The target is a HAD domain-containing protein from Nocardia.

Target sequence: MLDVDGVLAPTSGREGFRAHTYNGPGLDGSRVTGAVLLNEAHGAWLNGLLVTGVEVAWATSWLDLANEWIAPRIGLRQSLPVIDVGRSSGVRFGWTSKFKPVSEFAAGRHLAWVDDDFGGKEPGWAEDRTRFGLTTLIVQPYPLAGLTAEHMSAVDDWAEAVLSVDTTGPIC

Starting minibinder sequence: HRKFEAIGLPVALLEDDGKVVVHVEFYLKELASGRVYVEILDVEVPDSFTEDEAQAFGEAEYAILEKEVEEANQ

The two are predicted to dock like this:
Amino acid sequence: MLDVDGVLAPTSGREGFRAHTYNGPGLDGSRVTGAVLLNEAHGAWLNGLLVTGVEVAWATSWLDLANEWIAPRIGLRQSLPVIDVGRSSGVRFGWTSKFKPVSEFAAGRHLAWVDDDFGGKEPGWAEDRTRFGLTTLIVQPYPLAGLTAEHMSAVDDWAEAVLSVDTTGPIC
Amino acid sequence: HRKFEAIGLPVALLEDDGKVVVHVEFYLKELASGRVYVEILDVEVPDSFTEDEAQAFGEAEYAILEKEVEEANQ
Repeated sequence: MLDVDGVLAPTSGREGFRAHTYNGPGLDGSRVTGAVLLNEAHGAWLNGLLVTGVEVAWATSWLDLANEWIAPRIGLRQSLPVIDVGRSSGVRFGWTSKFKPVSEFAAGRHLAWVDDDFGGKEPGWAEDRTRFGLTTLIVQPYPLAGLTAEHMSAVDDWAEAVLSVDTTGPIC
Repeated sequence: HRKFEAIGLPVALLEDDGKVVVHVEFYLKELASGRVYVEILDVEVPDSFTEDEAQAFGEAEYAILEKEVEEANQ
């Protein structure tokens, strides 16, 4: 599961990020214009993951725009499934608003979940899933910096572990 | 005849579409294959429901599931 805001599109950005002008609907459907900082290294990384047989899906408030606007600007070569997540308004009871649709999608699957905005209980849930035989990794970038090489390496290690051990279970 | 073991029970108290929901996950391991299946139960509850009440609800549901699995395995 992959988010956009604070992950692929950080607020400050760093070396390798380029500004792209967005003009279109915002989160509330109103017209907005602004700079979005993106890094083509992320698309290259995702393309490599997809070749190994890892399924990748968008878990982002961008919804279909993740494929239409974000993917081409990071060099991602294919469209990904889009999970129907509600708008995040923050955390309640210690769970992200994305938890229910992500947990439903991940039922019976190994999971790597990359998002900057967790409620705080998701790591414990991931530990439980892993203990029960569904290897689950939570990756939380700092939203000012976004997705780093260290985060991508952690997901790569997860992918290697789940692909090398179990070919009978779904991988997400 | 397929036999299962009930393993683990994550419980979460969630907000979904302005409503409070207890989310319970049942992990079922098929003994012959070792494959893990997840059954999810989401139940709308009163807005006053606490995390302790959600945990108690989940534990009660898990006890019922364990008994049903044991009986089905016979």

All structures and binding effects described here are computational predictions, and none was measured experimentally.

The first round introduces L14F and V20D, and predicted affinity is essentially unchanged. Binder Phe14 meets the same target residues as leucine: Trp95, Phe99 and Lys100. Binder Asp20 stays against target Phe93 and adds a salt bridge to Arg92, but binder Asp16 loses its bridge to target Lys100, possibly offsetting the gain. The starting sequence remains the working design.

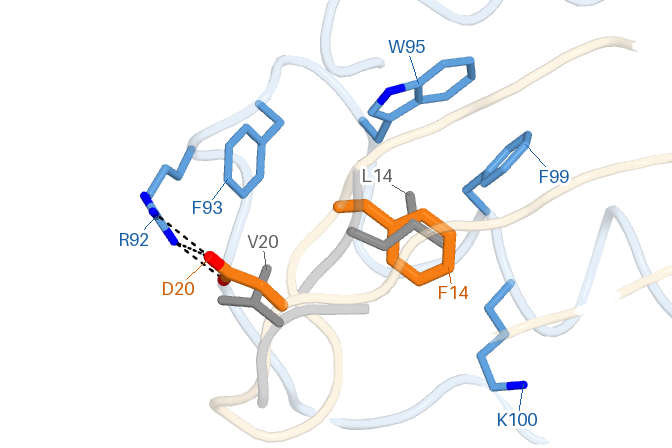
L14F and V20D beside target Arg92, Phe93, Trp95, Phe99 and Lys100, with old side chains gray, new ones orange and target residues blue. In every panel, a dashed line is a polar contact in that particular model; only those that persist from model to model count as bonds in the text.

With D16S and V20A, the variant performs comparably in silico and is not kept. Binder Ser16 gives up the salt bridge to target Lys100, while binder Ala20 still reaches target Phe93, now joined by binder Glu15. The bridge appears dispensable in this setting.

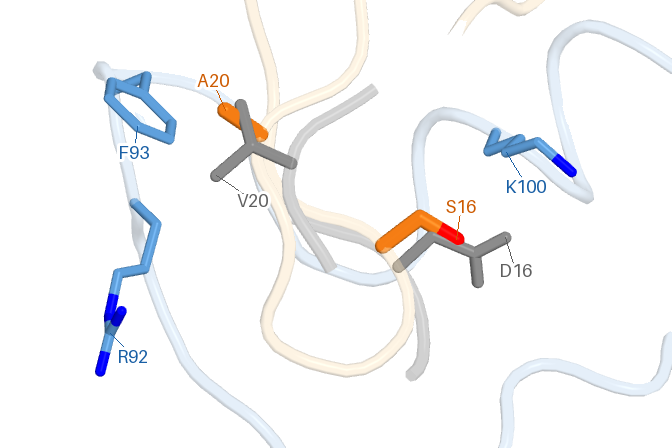
V20A and D16S with target Arg92, Phe93 and Lys100.

Combining G8A, R35L and V36I decreases predicted affinity. Binder position 8 still only grazes target Phe132, and position 35 loses a marginal contact with target Pro170. Binder Ile36 reaches target Gly133 as well as Leu134. These small shifts do not explain the decline.

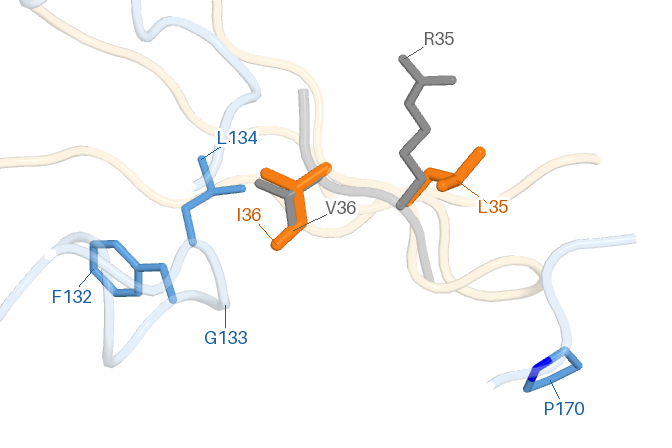
V36I and R35L near target Phe132, Gly133, Leu134 and Pro170.

The variant carrying H23L, Y27I and E51I greatly underperforms in silico. On the binder's second strand, Tyr27 lies against target Arg129, Phe132 and Leu134, whereas the smaller isoleucine retains only Phe132. Binder residue 23 moves from target Phe99 to Lys100, and helical residue 51 exchanges its salt bridge with target Lys121 for contact with Phe93. Lost aromatic surface and lost charge pairing could both contribute.

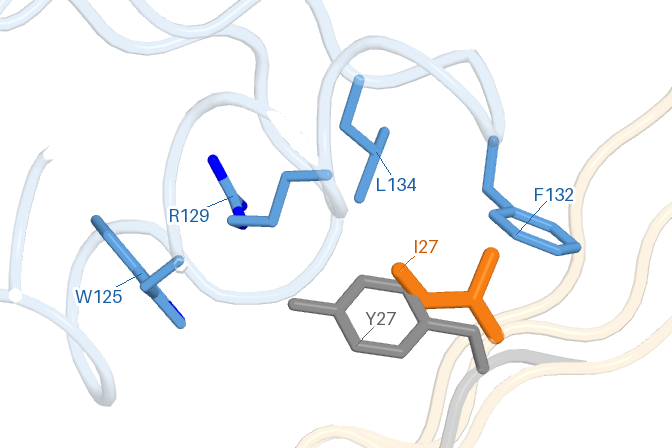
Y27I among target Trp125, Arg129, Phe132 and Leu134.

Next come A12I and E25T, and predicted affinity decreases. Binder Ile12 adds target Phe99 to its contact with Trp95, but binder Thr25 loses the hydrogen bond that glutamate makes to target Trp125. Threonine is plausibly too short to reach, although crowding by the branched isoleucine cannot be excluded.

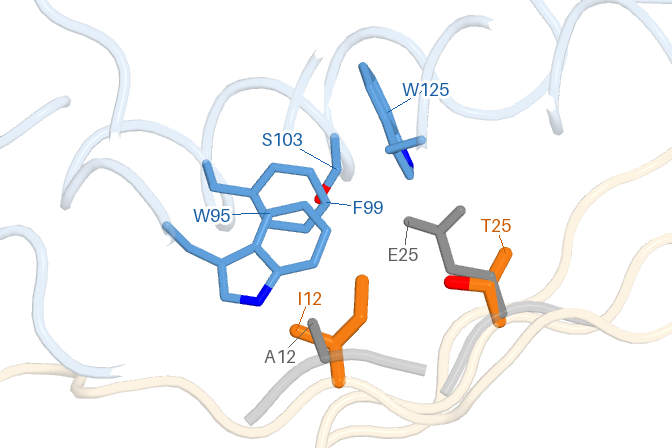
A12I and E25T with target Trp95, Phe99, Ser103 and Trp125.

The pair E15D and E66K outperforms the starting sequence in silico, and both mutations enter the working design. Binder Asp15, on the first strand, preserves the salt bridge to target Arg92 and also rests against Phe93, suggesting that the shorter acid fits more snugly. Binder position 66, on the helix, has no stable target contact before or after, but its charge reversal may contribute indirectly.

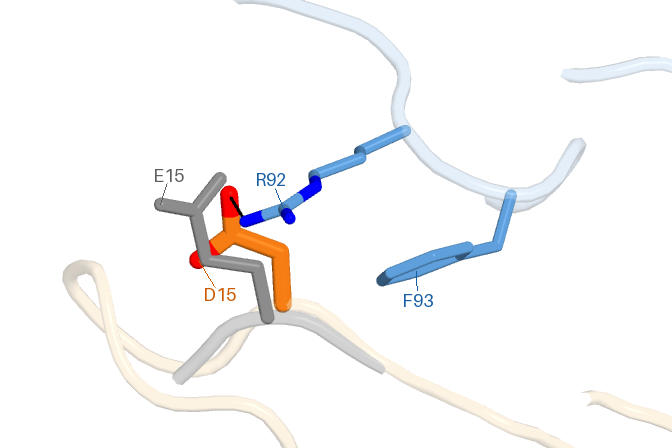
E15D beside target Arg92 and Phe93.

When D15E is paired with E25N, predicted affinity decreases sharply. Binder Glu15 keeps the bridge to target Arg92 but leaves Phe93. Binder Asn25 hydrogen-bonds to target Ser103 instead of Trp125, and binder His23 also bonds to Ser103 while losing target Phe99. The drop exceeds the preceding gain, which suggests a cost from replacing Glu25 beyond that of the reversion.

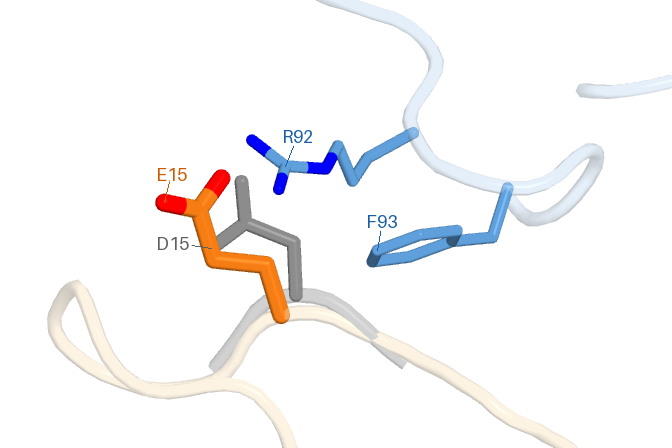
D15E beside target Arg92 and Phe93.

A round with A12L, L14Q and D42Q underperforms by a wide margin in silico. Binder residue 12 shifts from target Trp95 to Phe93, and residue 14 abandons target Trp95, Phe99 and Lys100 for Arg92. Binder Gln42 trades the salt bridge to target Lys100 for a hydrogen bond to Glu104, and binder Asp15 loses its bridge too. Polar glutamine probably suits the aromatic patch poorly, though no mutation is isolated here.

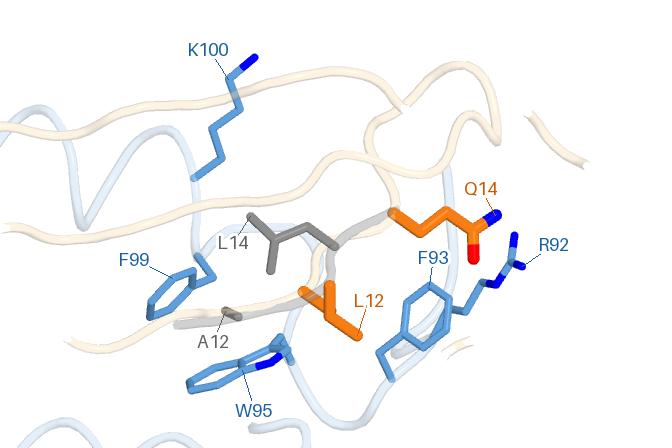
L14Q and A12L with target Arg92, Phe93, Trp95, Phe99 and Lys100.

Introducing L9P, P10T and V24I increases predicted affinity, and all three join the working design. Binder Pro10 contacts only target Phe132, whereas Thr10 also reaches target Trp125 and Asp128. Binder residue 9 remains peripheral and residue 24 makes no lasting target contact. Binder His23 and Glu25 gain hydrogen bonds to target Ser103, although Glu25 and Asp42 lose some packing. Moving the proline may let the first strand settle differently, but the credit belongs to the set.

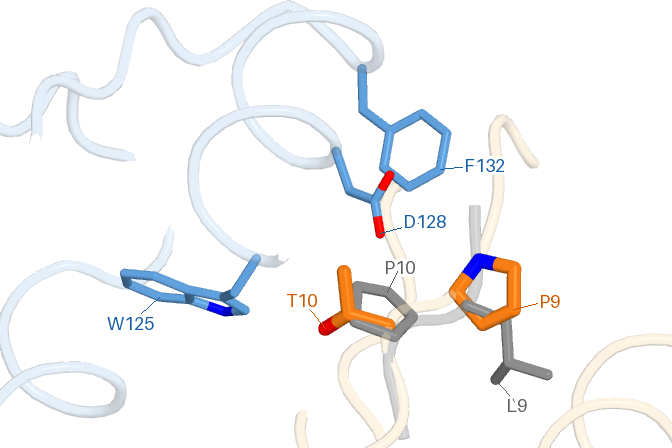
P10T and L9P near target Trp125, Asp128 and Phe132.

H23F with F57L leaves predicted affinity about level, so the working design stands. Binder Phe23 spreads across target Phe99, Lys100, Ser103 and Glu104 but cannot form histidine's hydrogen bond to Ser103. Binder Tyr27 gains a hydrogen bond to target Arg129, while binder Thr10 loses target Asp128, so gains and losses may balance. Binder position 57 stays outside the interface.

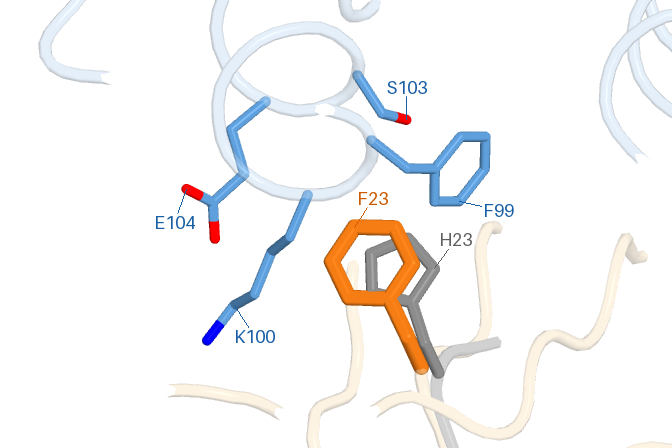
H23F with target Phe99, Lys100, Ser103 and Glu104.

Together, K29R and F57L roughly match the working design in silico and are not retained. Binder Arg29 just brushes target Phe132, where lysine has no persistent contact, and binder Leu57 again finds no partner. The contact between binder Thr10 and target Asp128 disappears without evident cost.

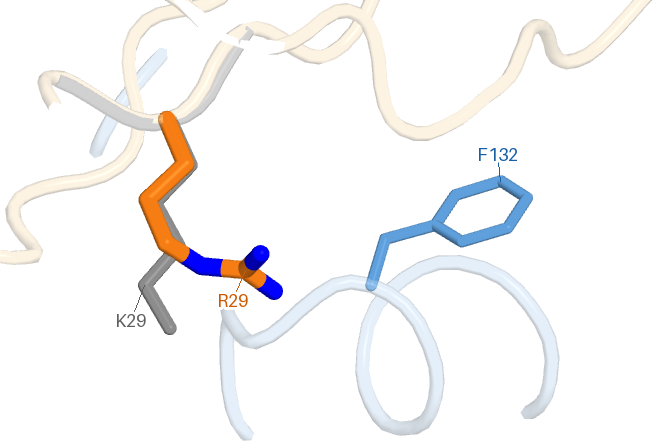
K29R near target Phe132.

With H23F, E71K and A72S, predicted affinity decreases steeply. In the working design, His23 engages target Phe99 and Ser103, while helical residues 71 and 72 make no stable contact. The variant cannot be placed reliably on the target, so its contacts offer no explanation.

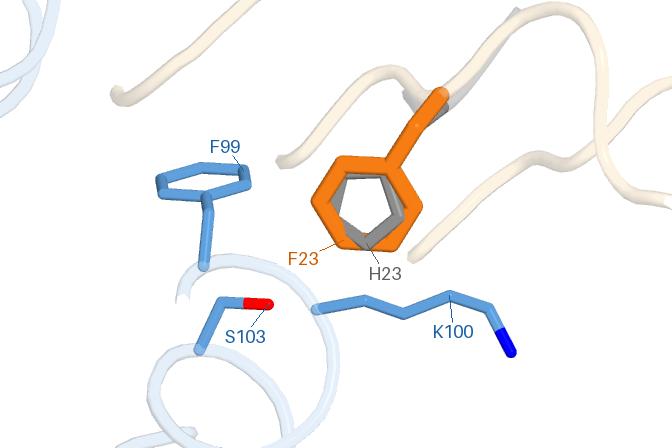
H23F, overlaid on the earlier design's pose, with target Phe99, Lys100 and Ser103.

The combination K29R, I64R and A72S makes little difference in silico and is set aside. Binder Arg29 again skims target Phe132, binder Val36 loses target Gly133, and neither mutated helix position engages the target. Ser72 is tolerated here, which argues against it as the sole cause of the previous decline.

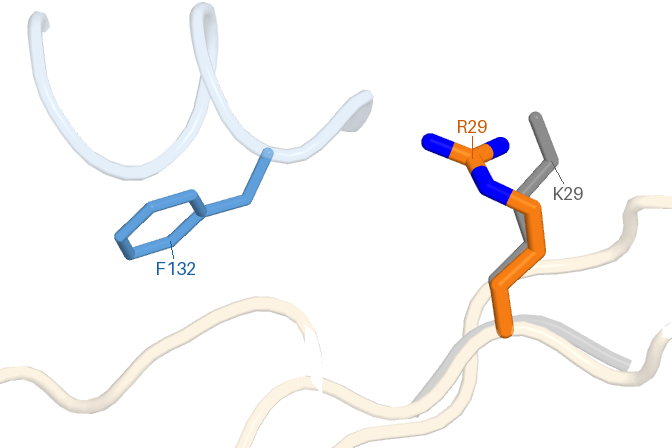
K29R alongside target Phe132.

Pairing H23F with S48T yields a variant that strongly underperforms in silico. Binder Ser48 lies in a loop without stable target contacts, and the variant's binding mode is uncertain. Removing the hydrogen bond from binder His23 to target Ser103 may contribute, although that loss is tolerated alongside F57L.

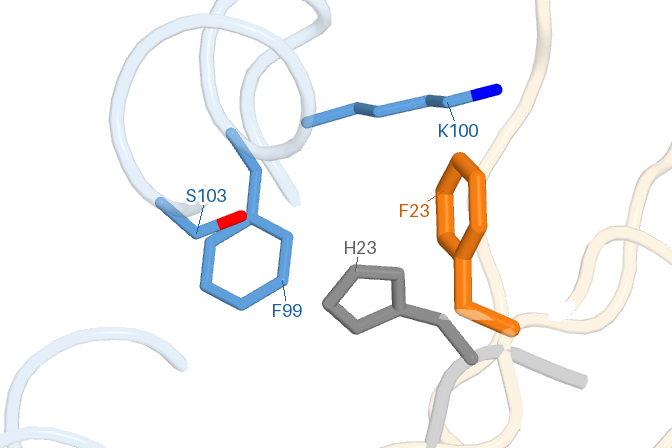
H23F near target Phe99, Lys100 and Ser103.

H23F, K29R and A63E bring a large decrease in predicted affinity, with no dependable model of the complex. Of the replaced binder residues, only His23 consistently touches the target. Because K29R appears in two neutral variants, suspicion falls more on H23F or the new helix charge.

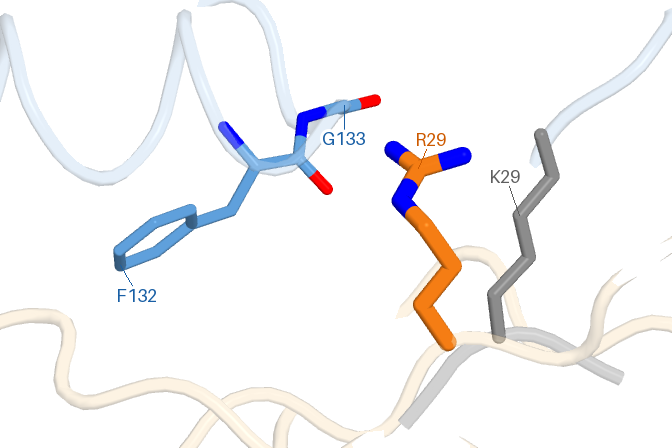
K29R, overlaid on the earlier design's pose, with target Phe132 and Gly133.

The variant with H23F and E71K also underperforms severely in silico, and its placement is unresolved. Omitting A72S therefore does not rescue the earlier combination. Phenylalanine at binder position 23 seems to make the modelled interface sensitive to other changes, although it is never tested alone and the contacts do not explain why F57L is the exception.

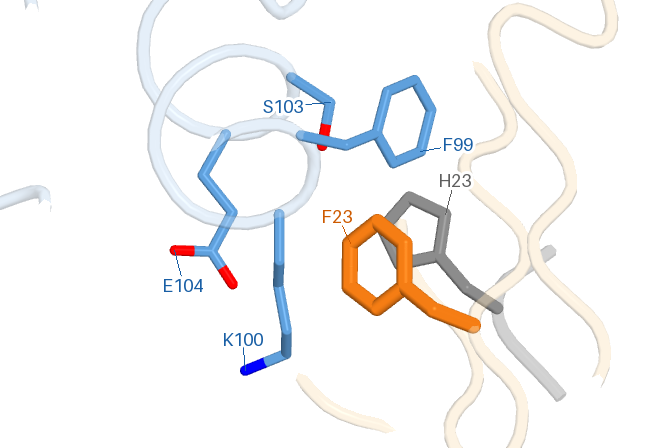
H23F, overlaid on the earlier design's pose, with target Phe99, Lys100, Ser103 and Glu104.

The best design overall carries L9P, P10T, E15D, V24I and E66K, and it far outperforms the starting sequence in silico, with a confidently predicted interface.

Final sequence: HRKFEAIGPTVALLDDDGKVVVHIEFYLKELASGRVYVEILDVEVPDSFTEDEAQAFGEAEYAILKKEVEEANQ

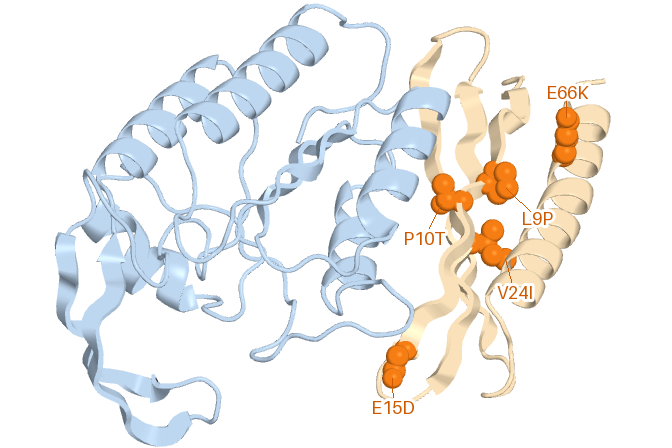
The whole final complex, with the target pale blue, the binder pale orange and side chains that differ from the start as orange spheres.

The predictions favor a binder whose strands cover the target's exposed aromatic residues, with acids placed to meet nearby positive charges. Binder Ala12 and Leu14 cover target Trp95, with Leu14 extending to target Phe99; position 14 appears to need a hydrophobic side chain, either leucine or phenylalanine. Around target Phe132, the preferred binder residues are a large aromatic Tyr27 and a compact Thr10, the latter in the company of Pro9 and Ile24. Binder His23 and Glu25 supply hydrogen bonds to target Ser103, with the long glutamate also reaching target Trp125.

Binder Asp15, favored together with Lys66, pairs with target Arg92, and binder Glu51 pairs with target Lys121. Target Lys100 is met by binder Asp42 and the apparently more dispensable Asp16. Subject to the caveat that mutations were always tested in groups, the predictions discourage a polar residue at binder position 14, shorter side chains at 25 or 27, neutral replacements at 42 or 51, and phenylalanine at 23.